Client: How does a nanobody grip a helical surface where small, nonpolar side chains lie between charged ones? The target is bacterial 6-carboxy-5,6,7,8-tetrahydropterin synthase.

Target sequence: MIIYQHFTFDAAHFLPHVPEGHKCRNLHGHTYHLTLYITGDVLEQEGWILDFSDLKAIVAPVIGMLDHTLLNNIEGLENPTAELLATWIWKKVKPLLPGLKKIELKETPSSGVIYEGE

Starting nanobody: QVQLVESGGGLVQAGGSLRLSCAASGRSISDYDFGWFRQAPGKERDIVAAITSDYGRAYYADSVKGRFTISRDNAKNTVYLQMNSLKPEDTAVYYCNANLMDDYGRLEDTSWGQGTQVTVSS

In silico complex, binder last:
């Protein structure tokens, strides 16, 4: 049994290590779509793995560090590719979510990253 | 926007206890979820504990589970972090964070306090 929840945030970034002249070297923004996938035992009394409101409460502070920011100014995100941002998010939420199975982070409707921990 | 002020930090011997307070103003905290974060010198700001607006369910990082307790008092508009069995590695600036998130997973409001220093000597 896997539950999931979707989140969004807006952030700006630039990619400092792409070739000069590459468009992503310029400051630009995305609406990021973040989905967390949680597994665990279905609790006998409640009948859920985790209350979705608790999942929101755990993830919201991490979204608050990202939303309406320049990602490059955040320690650990100086090169904020989607892959490195996904890894950073995992490190922040995993300590409170032992059942976290994977995250999906999309920069656009057509492209994103799936990270399953390593 | 809700405004947050932390207090209760200080210098304490290893094995001792401190109680941090996060006093909120500007709005009632009854609908807000809260977290405590900490940042040691040269390290990233990391989550320590979270408490929901619904029934006050608490979550803890493994490093503090069993030693720290987050609680809320909506009548006093205040959130607490009781820190017991303190270790030198708990030395950090502790930040309170409040969040109001909508049903679509987007933040409506978020605030951070200025932080309170906790120093645990060996």
């Amino acid at each position: 049994m896997i539950i999931y929840q979707h989140f969004t945030f807006d952030a700006a970034h630039f990619l400092p290590h792409v070739p000069e002249g590459h468009k992503c070297r310029n400051l630009h923004g995305h609406t990021y779509h973040l989905t967390l996938y949680i597994t665990g035992d279905v609790l006998e009394q409640e009948g859920w793995i985790l209350d979705f409101s608790d999942l929101k409460a755990i993830v919201a502070p991490v979204i608050g560090m990202l939303d309406h920011t320049l990602l490059n100014n955040i320690e650990g995100l100086e090169n904020p590719t989607a892959e490195l941002l996904a890894t950073w998010i995992w490190k922040k939420v995993k300590p409170l979510l032992p059942g976290l199975k994977k995250i999906e982070l999309k920069e656009t409707p057509s492209s994103g990253v799936i990270y399953e921990g390593e | 926007q809700v405004q947050l002020v932390e207090s209760g930090g200080g210098l304490v011997q290893a094995g001792g206890s401190l109680r941090l307070s996060c006093a909120a103003s500007g709005r009632s905290i009854s609908d807000y979820d809260f977290g405590w974060f900490r940042q040691a010198p040269g390290k990233e700001r990391d989550i320590v504990a979270a408490i929901t607006s619904d029934y006050g369910r608490a979550y803890y990082a493994d490093s503090v589970k069993g030693r720290f307790t987050i609680s809320r008092d909506n009548a006093k508009n205040t959130v607490y972090l009781q820190m017991n069995s303190l270790k030198p590695e708990d030395t950090a600036v502790y930040y309170c964070n409040a969040n109001l998130m909508d049903d679509y997973g987007r933040l409506e409001d978020t605030s951070w306090g200025q932080g309170t220093q906790v120093t645990v000597s060996s």

Consultant: It has to cover the nonpolar parts without stranding charges away from water or a partner. Every structure here, and every gain, loss or tie, is a computational estimate rather than a measurement. Numbering is sequential along each chain.

Client: What do D33L in CDR1 and D102N in CDR3 do?

Consultant: The design outperforms the start in silico, and both substitutions stay. Binder Asp33 touched only target Ala57, whereas leucine also reaches Lys56 and Ala60, plausibly suiting these methyl and methylene groups better. Binder residue 102 only grazes target Lys56 either way. This pair alone cannot apportion the credit.

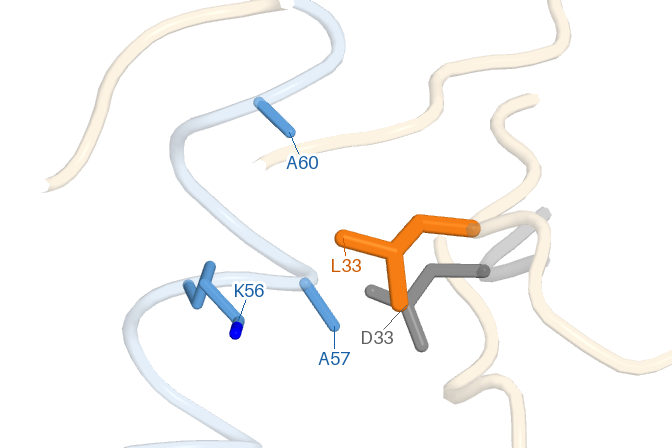
D33L beside target Lys56, Ala57 and Ala60, with the old side chain gray, the new one orange and target residues blue. Here and below, any dashes link polar atoms that lie close in one sampled model; only those that persist from model to model count as bonds in the text.

Client: And R57Y in CDR2?

Consultant: It is inferior by the score to the best design so far. Binder Arg57 forms salt bridges with target Asp51 and Asp54. Tyrosine still rests against Asp54 but has no positive charge to offer this acidic patch, which probably explains the loss.

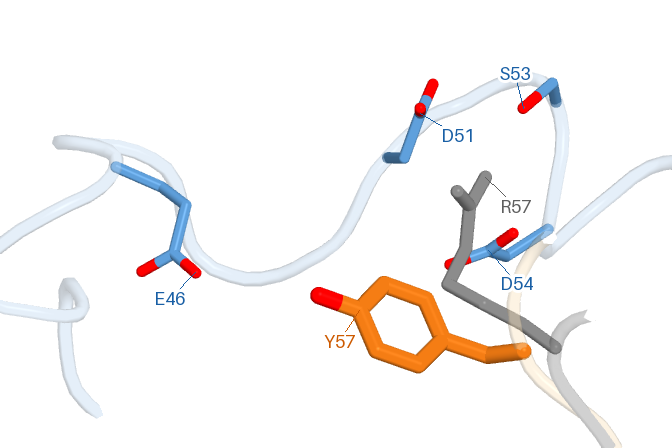
R57Y with target Glu46, Asp51, Ser53 and Asp54.

Client: How about G35I in CDR1 with D54S in CDR2?

Consultant: That design underperforms badly in silico. Isoleucine presses against target Pro61, which glycine only brushed, while binder residue 54 loses its faint contact with target Ser53. Binder Gln39 also loses a hydrogen bond to target Glu75. Added bulk may displace the nanobody, though neither substitution is isolated.

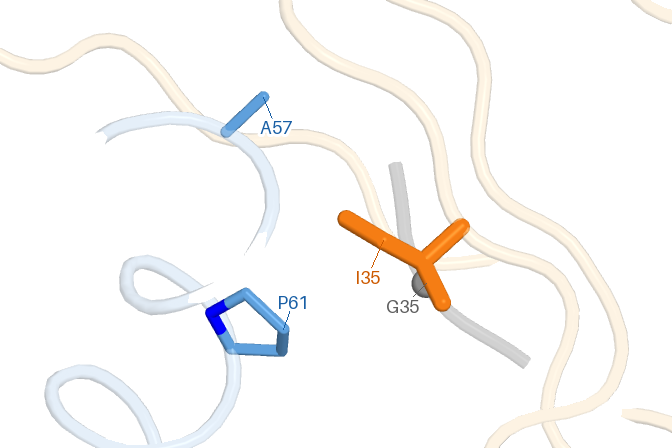
G35I with target Ala57 and Pro61.

Client: What about Y55K in CDR2?

Consultant: It is superior by the score, so Lys55 joins the best design so far. Neither tyrosine nor lysine makes lasting contact with the target, leaving the gain unexplained by contacts.

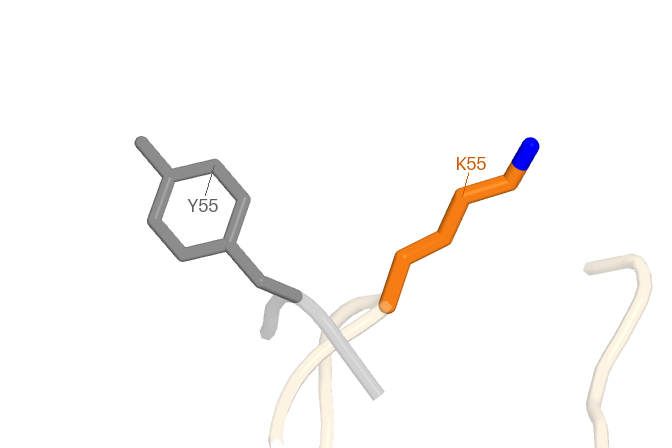
Y55K, with no target residue near enough to draw.

Client: Suppose we combine A50M in CDR2 with N99I and T110L in CDR3?

Consultant: By the score, the result is far inferior. Binder Met50 lies against target Ala57 and Ile58, which alanine just skimmed. Ile99 adds target Pro61 to its Ala60 contact, and Leu110 sits more firmly on target Gly64. Yet binder Leu33, Gln39 and Thr52 each lose a contact, suggesting that the combined bulk disturbs the fit.

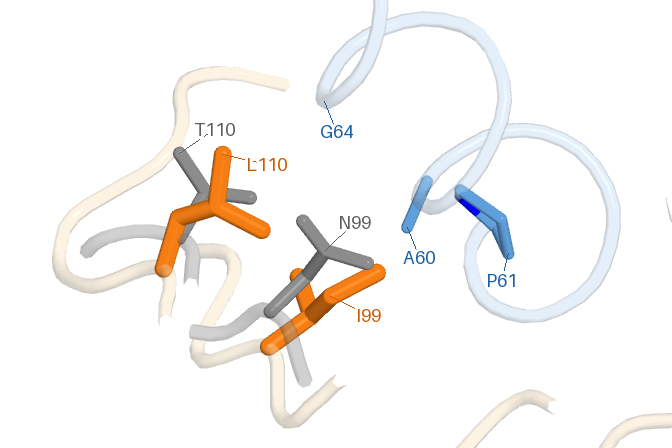
N99I and T110L with target Ala60, Pro61 and Gly64.

Client: What happens with Y104E in CDR3?

Consultant: The design ties in silico, and Tyr104 stays for now. Both side chains only graze target His6, so this peripheral position seems indifferent to the exchange of a ring for a charge.

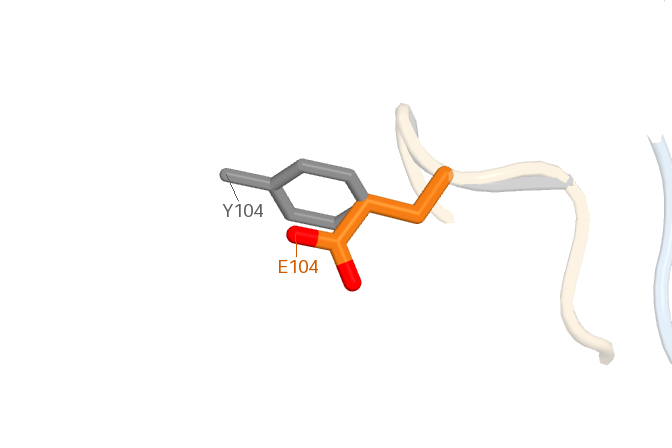
Y104E, with no target residue within drawing range.

Client: And A50M together with N99V and G105V in CDR3?

Consultant: It underperforms by a wide margin in silico. Previously binder Ala50 skimmed target Ala57, Ile58 and Leu96, Asn99 met Ala60, and Gly105 made a backbone hydrogen bond with Thr8. Now the complex has no reliably predicted arrangement, so new contacts cannot be read or a culprit named.

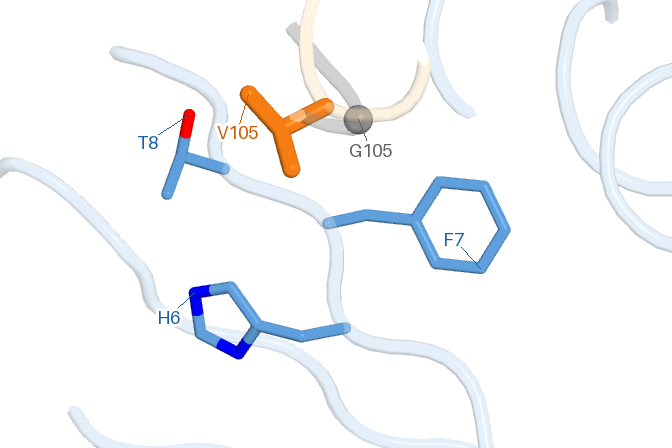
G105V with target His6, Phe7 and Thr8.

Client: What of L33V with N97L in CDR3?

Consultant: This pair is much inferior by the score. The shorter valine keeps target Ala57 but lets go of Lys56, while binder Leu97 leans on target Pro61, which asparagine hardly met. Lost reach, crowding or both could be responsible.

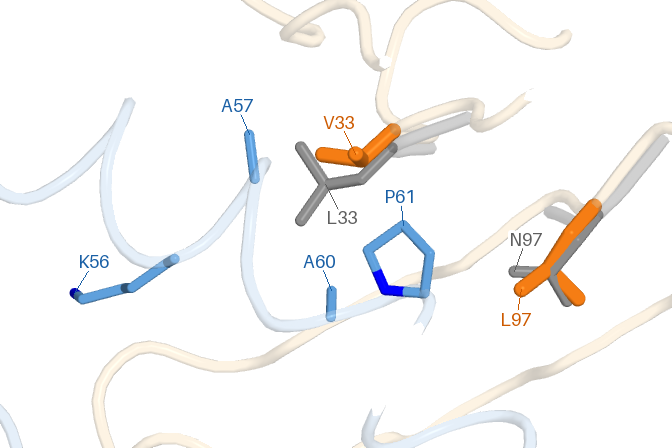
L33V and N97L with target Lys56, Ala57, Ala60 and Pro61.

Client: How do L33D, A58G in CDR2 and Y104E fare?

Consultant: Together they underperform in silico. Binder Asp33 gives up target Lys56, and the binder's Asp54 now lies near the target's Asp51 and Asp54, where like charges should repel. Binder residue 58 stays clear of the target and 104 remains marginal, making L33D the likeliest cause.

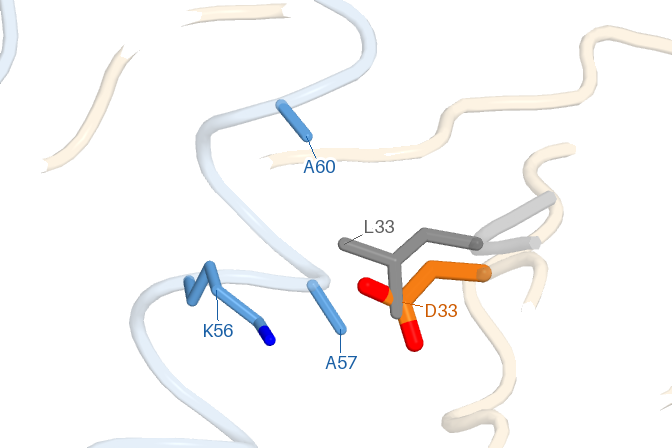
L33D with target Lys56, Ala57 and Ala60.

Client: And A58G, N97S and Y104E?

Consultant: This design outperforms the best design so far in silico, and all three substitutions carry forward. Their own contacts hardly change: binder Ser97 only brushes target Pro61, as asparagine did. Elsewhere, binder Leu33 regains target Ala60, Ile47 meets Val62, and Met101 forms a backbone hydrogen bond to Lys56. A smaller residue 97 might let the surfaces settle together, but its share is not isolated.

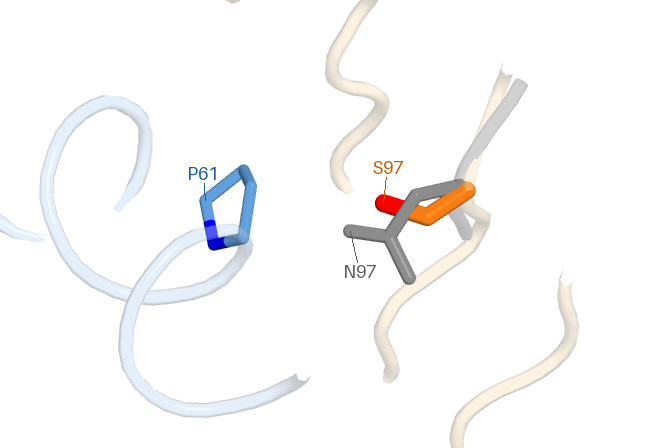
N97S with target Pro61.

Client: What about T52S and Y59I, both in CDR2?

Consultant: The score rates that design inferior. Without threonine's methyl group, binder residue 52 has only a faint hold on target Asp54 and Ala57. Binder Ile59 keeps target Ile58 and gains Leu96, but loses Leu50 and tyrosine's hydrogen bond to Asp54. Either substitution could contribute.

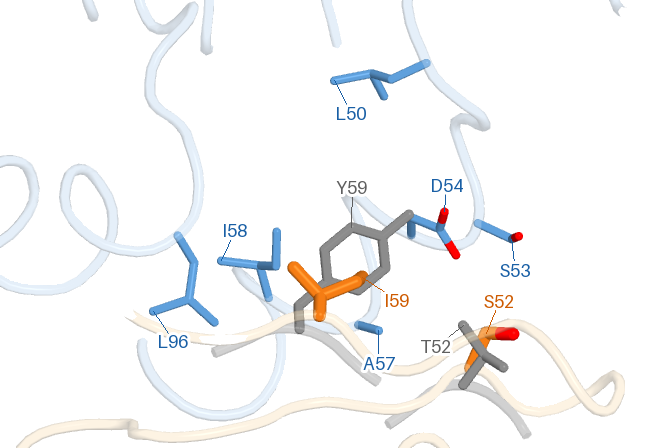
Y59I and T52S with target Leu50, Ser53, Asp54, Ala57, Ile58 and Leu96.

Client: Does L107I in CDR3 matter?

Consultant: It comes out level by the score, so leucine stays. Both isomers lie against target Ile63 and Asp67, suggesting that either branching pattern covers this spot adequately.

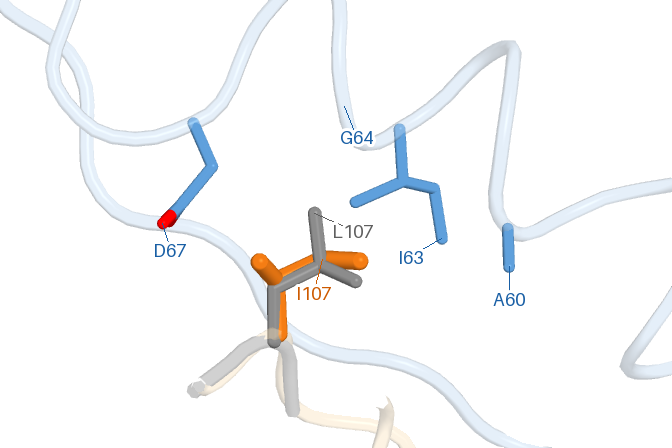
L107I with target Ala60, Ile63, Gly64 and Asp67.

Client: And L33D by itself?

Consultant: It underperforms in silico. Binder Asp33 retains target Ala57 but loses Lys56 and Ala60, forming no salt bridge with the lysine. This isolates position 33 and supports the inference that leucine's nonpolar reach helped in the first design.

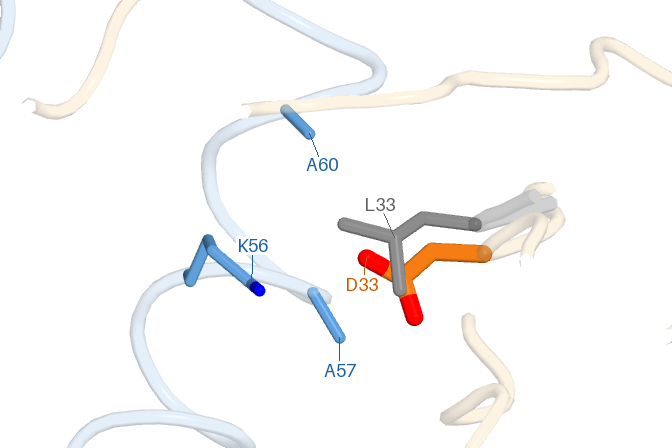
L33D alone, with target Lys56, Ala57 and Ala60.

Client: How about Y59F with S97D?

Consultant: The combination is inferior by the score. Binder Phe59 keeps target Ile58 but loses Leu50 and, lacking a hydroxyl, the hydrogen bond to Asp54. Binder Asp97 brings a charge against nonpolar target Pro61, which may be costly, although the two effects are not separated.

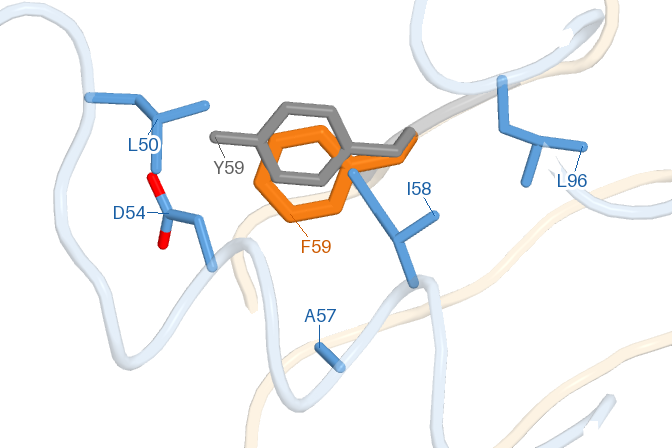
Y59F with target Leu50, Asp54, Ala57, Ile58 and Leu96.

Client: What does Y59L do?

Consultant: In silico it performs about the same, and tyrosine is retained. Binder Leu59 still contacts target Asp54 and Ile58, without the hydrogen bond or the Leu50 contact. Those therefore seem dispensable, which shifts suspicion toward T52S and S97D in the earlier pairs without proving it.

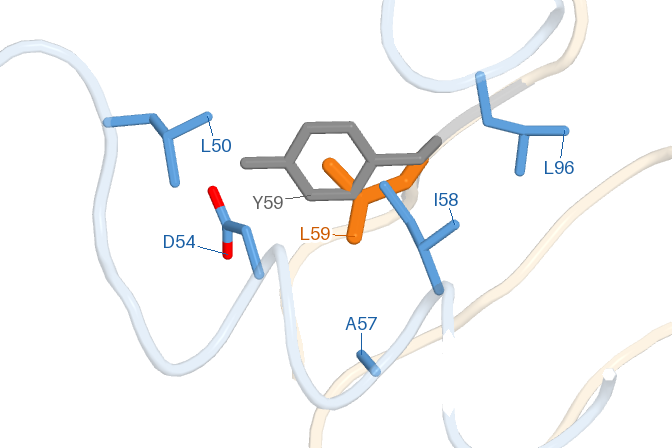
Y59L with target Leu50, Asp54, Ala57, Ile58 and Leu96.

Client: And Y59H with D103Q and G105T in CDR3?

Consultant: The score is essentially unchanged, so none is adopted. Binder His59 preserves the hydrogen bond to target Asp54, while Gln103 loses aspartate's salt bridge with Lys56. Binder Thr105 keeps the backbone bond to target Thr8, adds a hydrogen bond to the His6 backbone, and touches Phe7 and Lys56. Gains and losses may cancel.

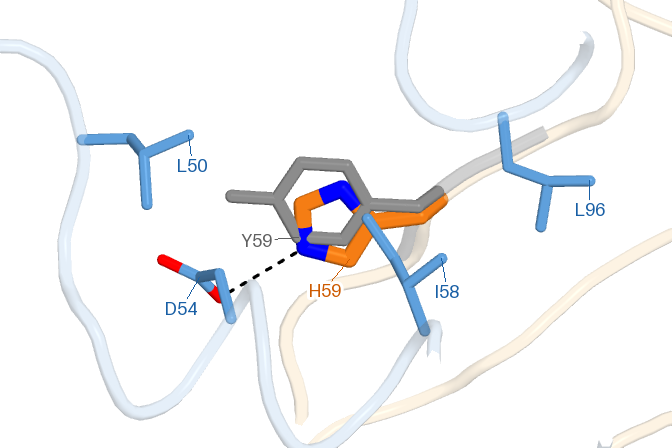
Y59H with target Leu50, Asp54, Ile58 and Leu96.

Client: What happens with A50W?

Consultant: It underperforms severely in silico. Where alanine made only glancing contacts, tryptophan lies against target Ala57, Ile58, Pro61 and Leu96 and hydrogen-bonds to the Ala57 backbone. But binder Leu33 loses target Lys56 and Ala60. The ring probably props the surfaces apart, consistent with both Met50 designs.

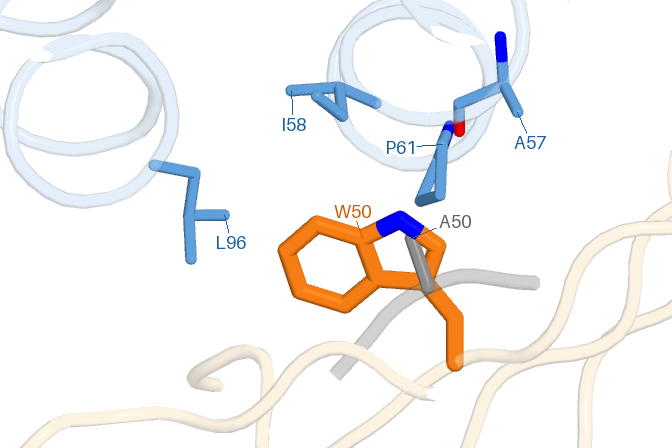
A50W with target Ala57, Ile58, Pro61 and Leu96.

Client: And S97L?

Consultant: By the score it is greatly inferior. Leucine bears on target Pro61 and Gly64, where serine just grazed the proline, while binder Leu33 loses target Ala60 and Ile47 loses Val62. Space here appears tight, which also fits the results with N97L and S97D.

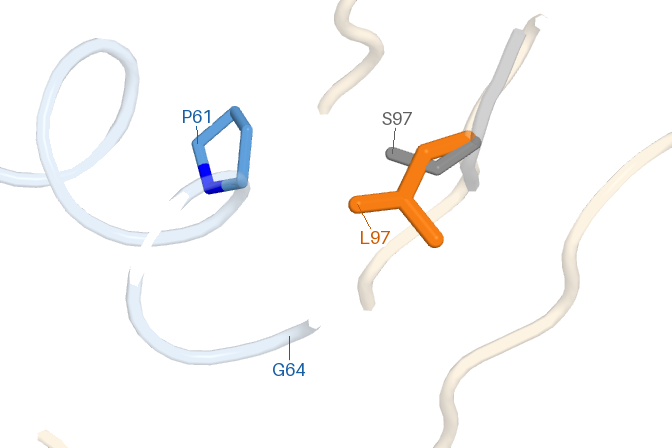
S97L with target Pro61 and Gly64.

Client: What about G105D?

Consultant: It roughly matches the best design so far in silico, so glycine remains. Binder Asp105 gains a salt bridge with target Lys56 and a hydrogen bond to Gln5. However, the backbone bond to target Thr8 disappears, as do those from binder Met101 and Asn102 to Lys56. It looks like an even trade.

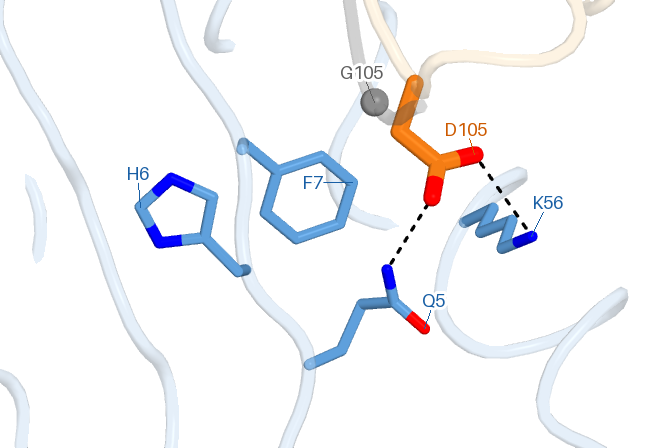
G105D with target Gln5, His6, Phe7 and Lys56.

Client: Which design is best overall?

Consultant: The one carrying D33L, Y55K, A58G, N97S, D102N and Y104E. It is far superior to the start by the score, with a confidently predicted interface, though real binding is unknown.

Final nanobody: QVQLVESGGGLVQAGGSLRLSCAASGRSISDYLFGWFRQAPGKERDIVAAITSDKGRGYYADSVKGRFTISRDNAKNTVYLQMNSLKPEDTAVYYCSANLMNDEGRLEDTSWGQGTQVTVSS

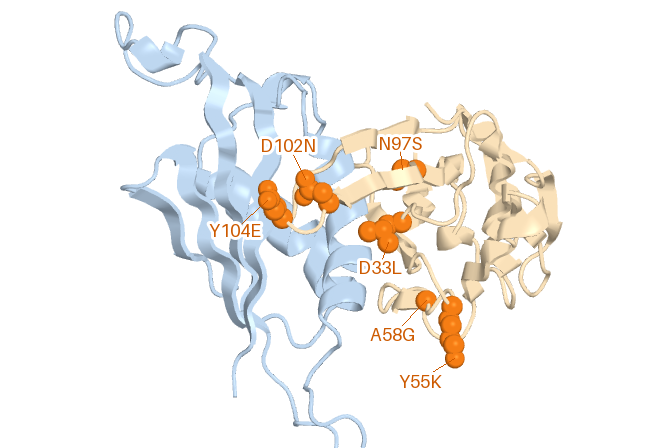
The final complex, with the target pale blue, the binder pale orange and side chains differing from the start as orange spheres.

Client: So what does this target want from a binder?

Consultant: The predictions favor close nonpolar coverage of its helix, with charges paired around the edges. Binder Leu33 covers target Lys56, Ala57 and Ala60, while framework Phe37, Ile47 and Trp112 cover the stretch around Pro61, Val62 and Met65. Binder Arg57 supplies a positive charge for target Asp54, and Glu44 and Asp46 face target Lys92. CDR3 adds Met101 against target Phe7 and a backbone bond to Thr8. The framework contacts and Met101 are never varied, so their importance is inferred.

Binder position 59 accepts tyrosine or leucine against target Ile58, positions 104, 105 and 107 allow some variation, and Lys55 is favored for reasons the contacts do not reveal. The predictions favor small residues at binder positions 50 and 97 and, less certainly, 35. They disfavor aspartate at 33, tyrosine in place of Arg57, and bulk against the middle of the helix, where new contacts repeatedly come at the expense of existing ones.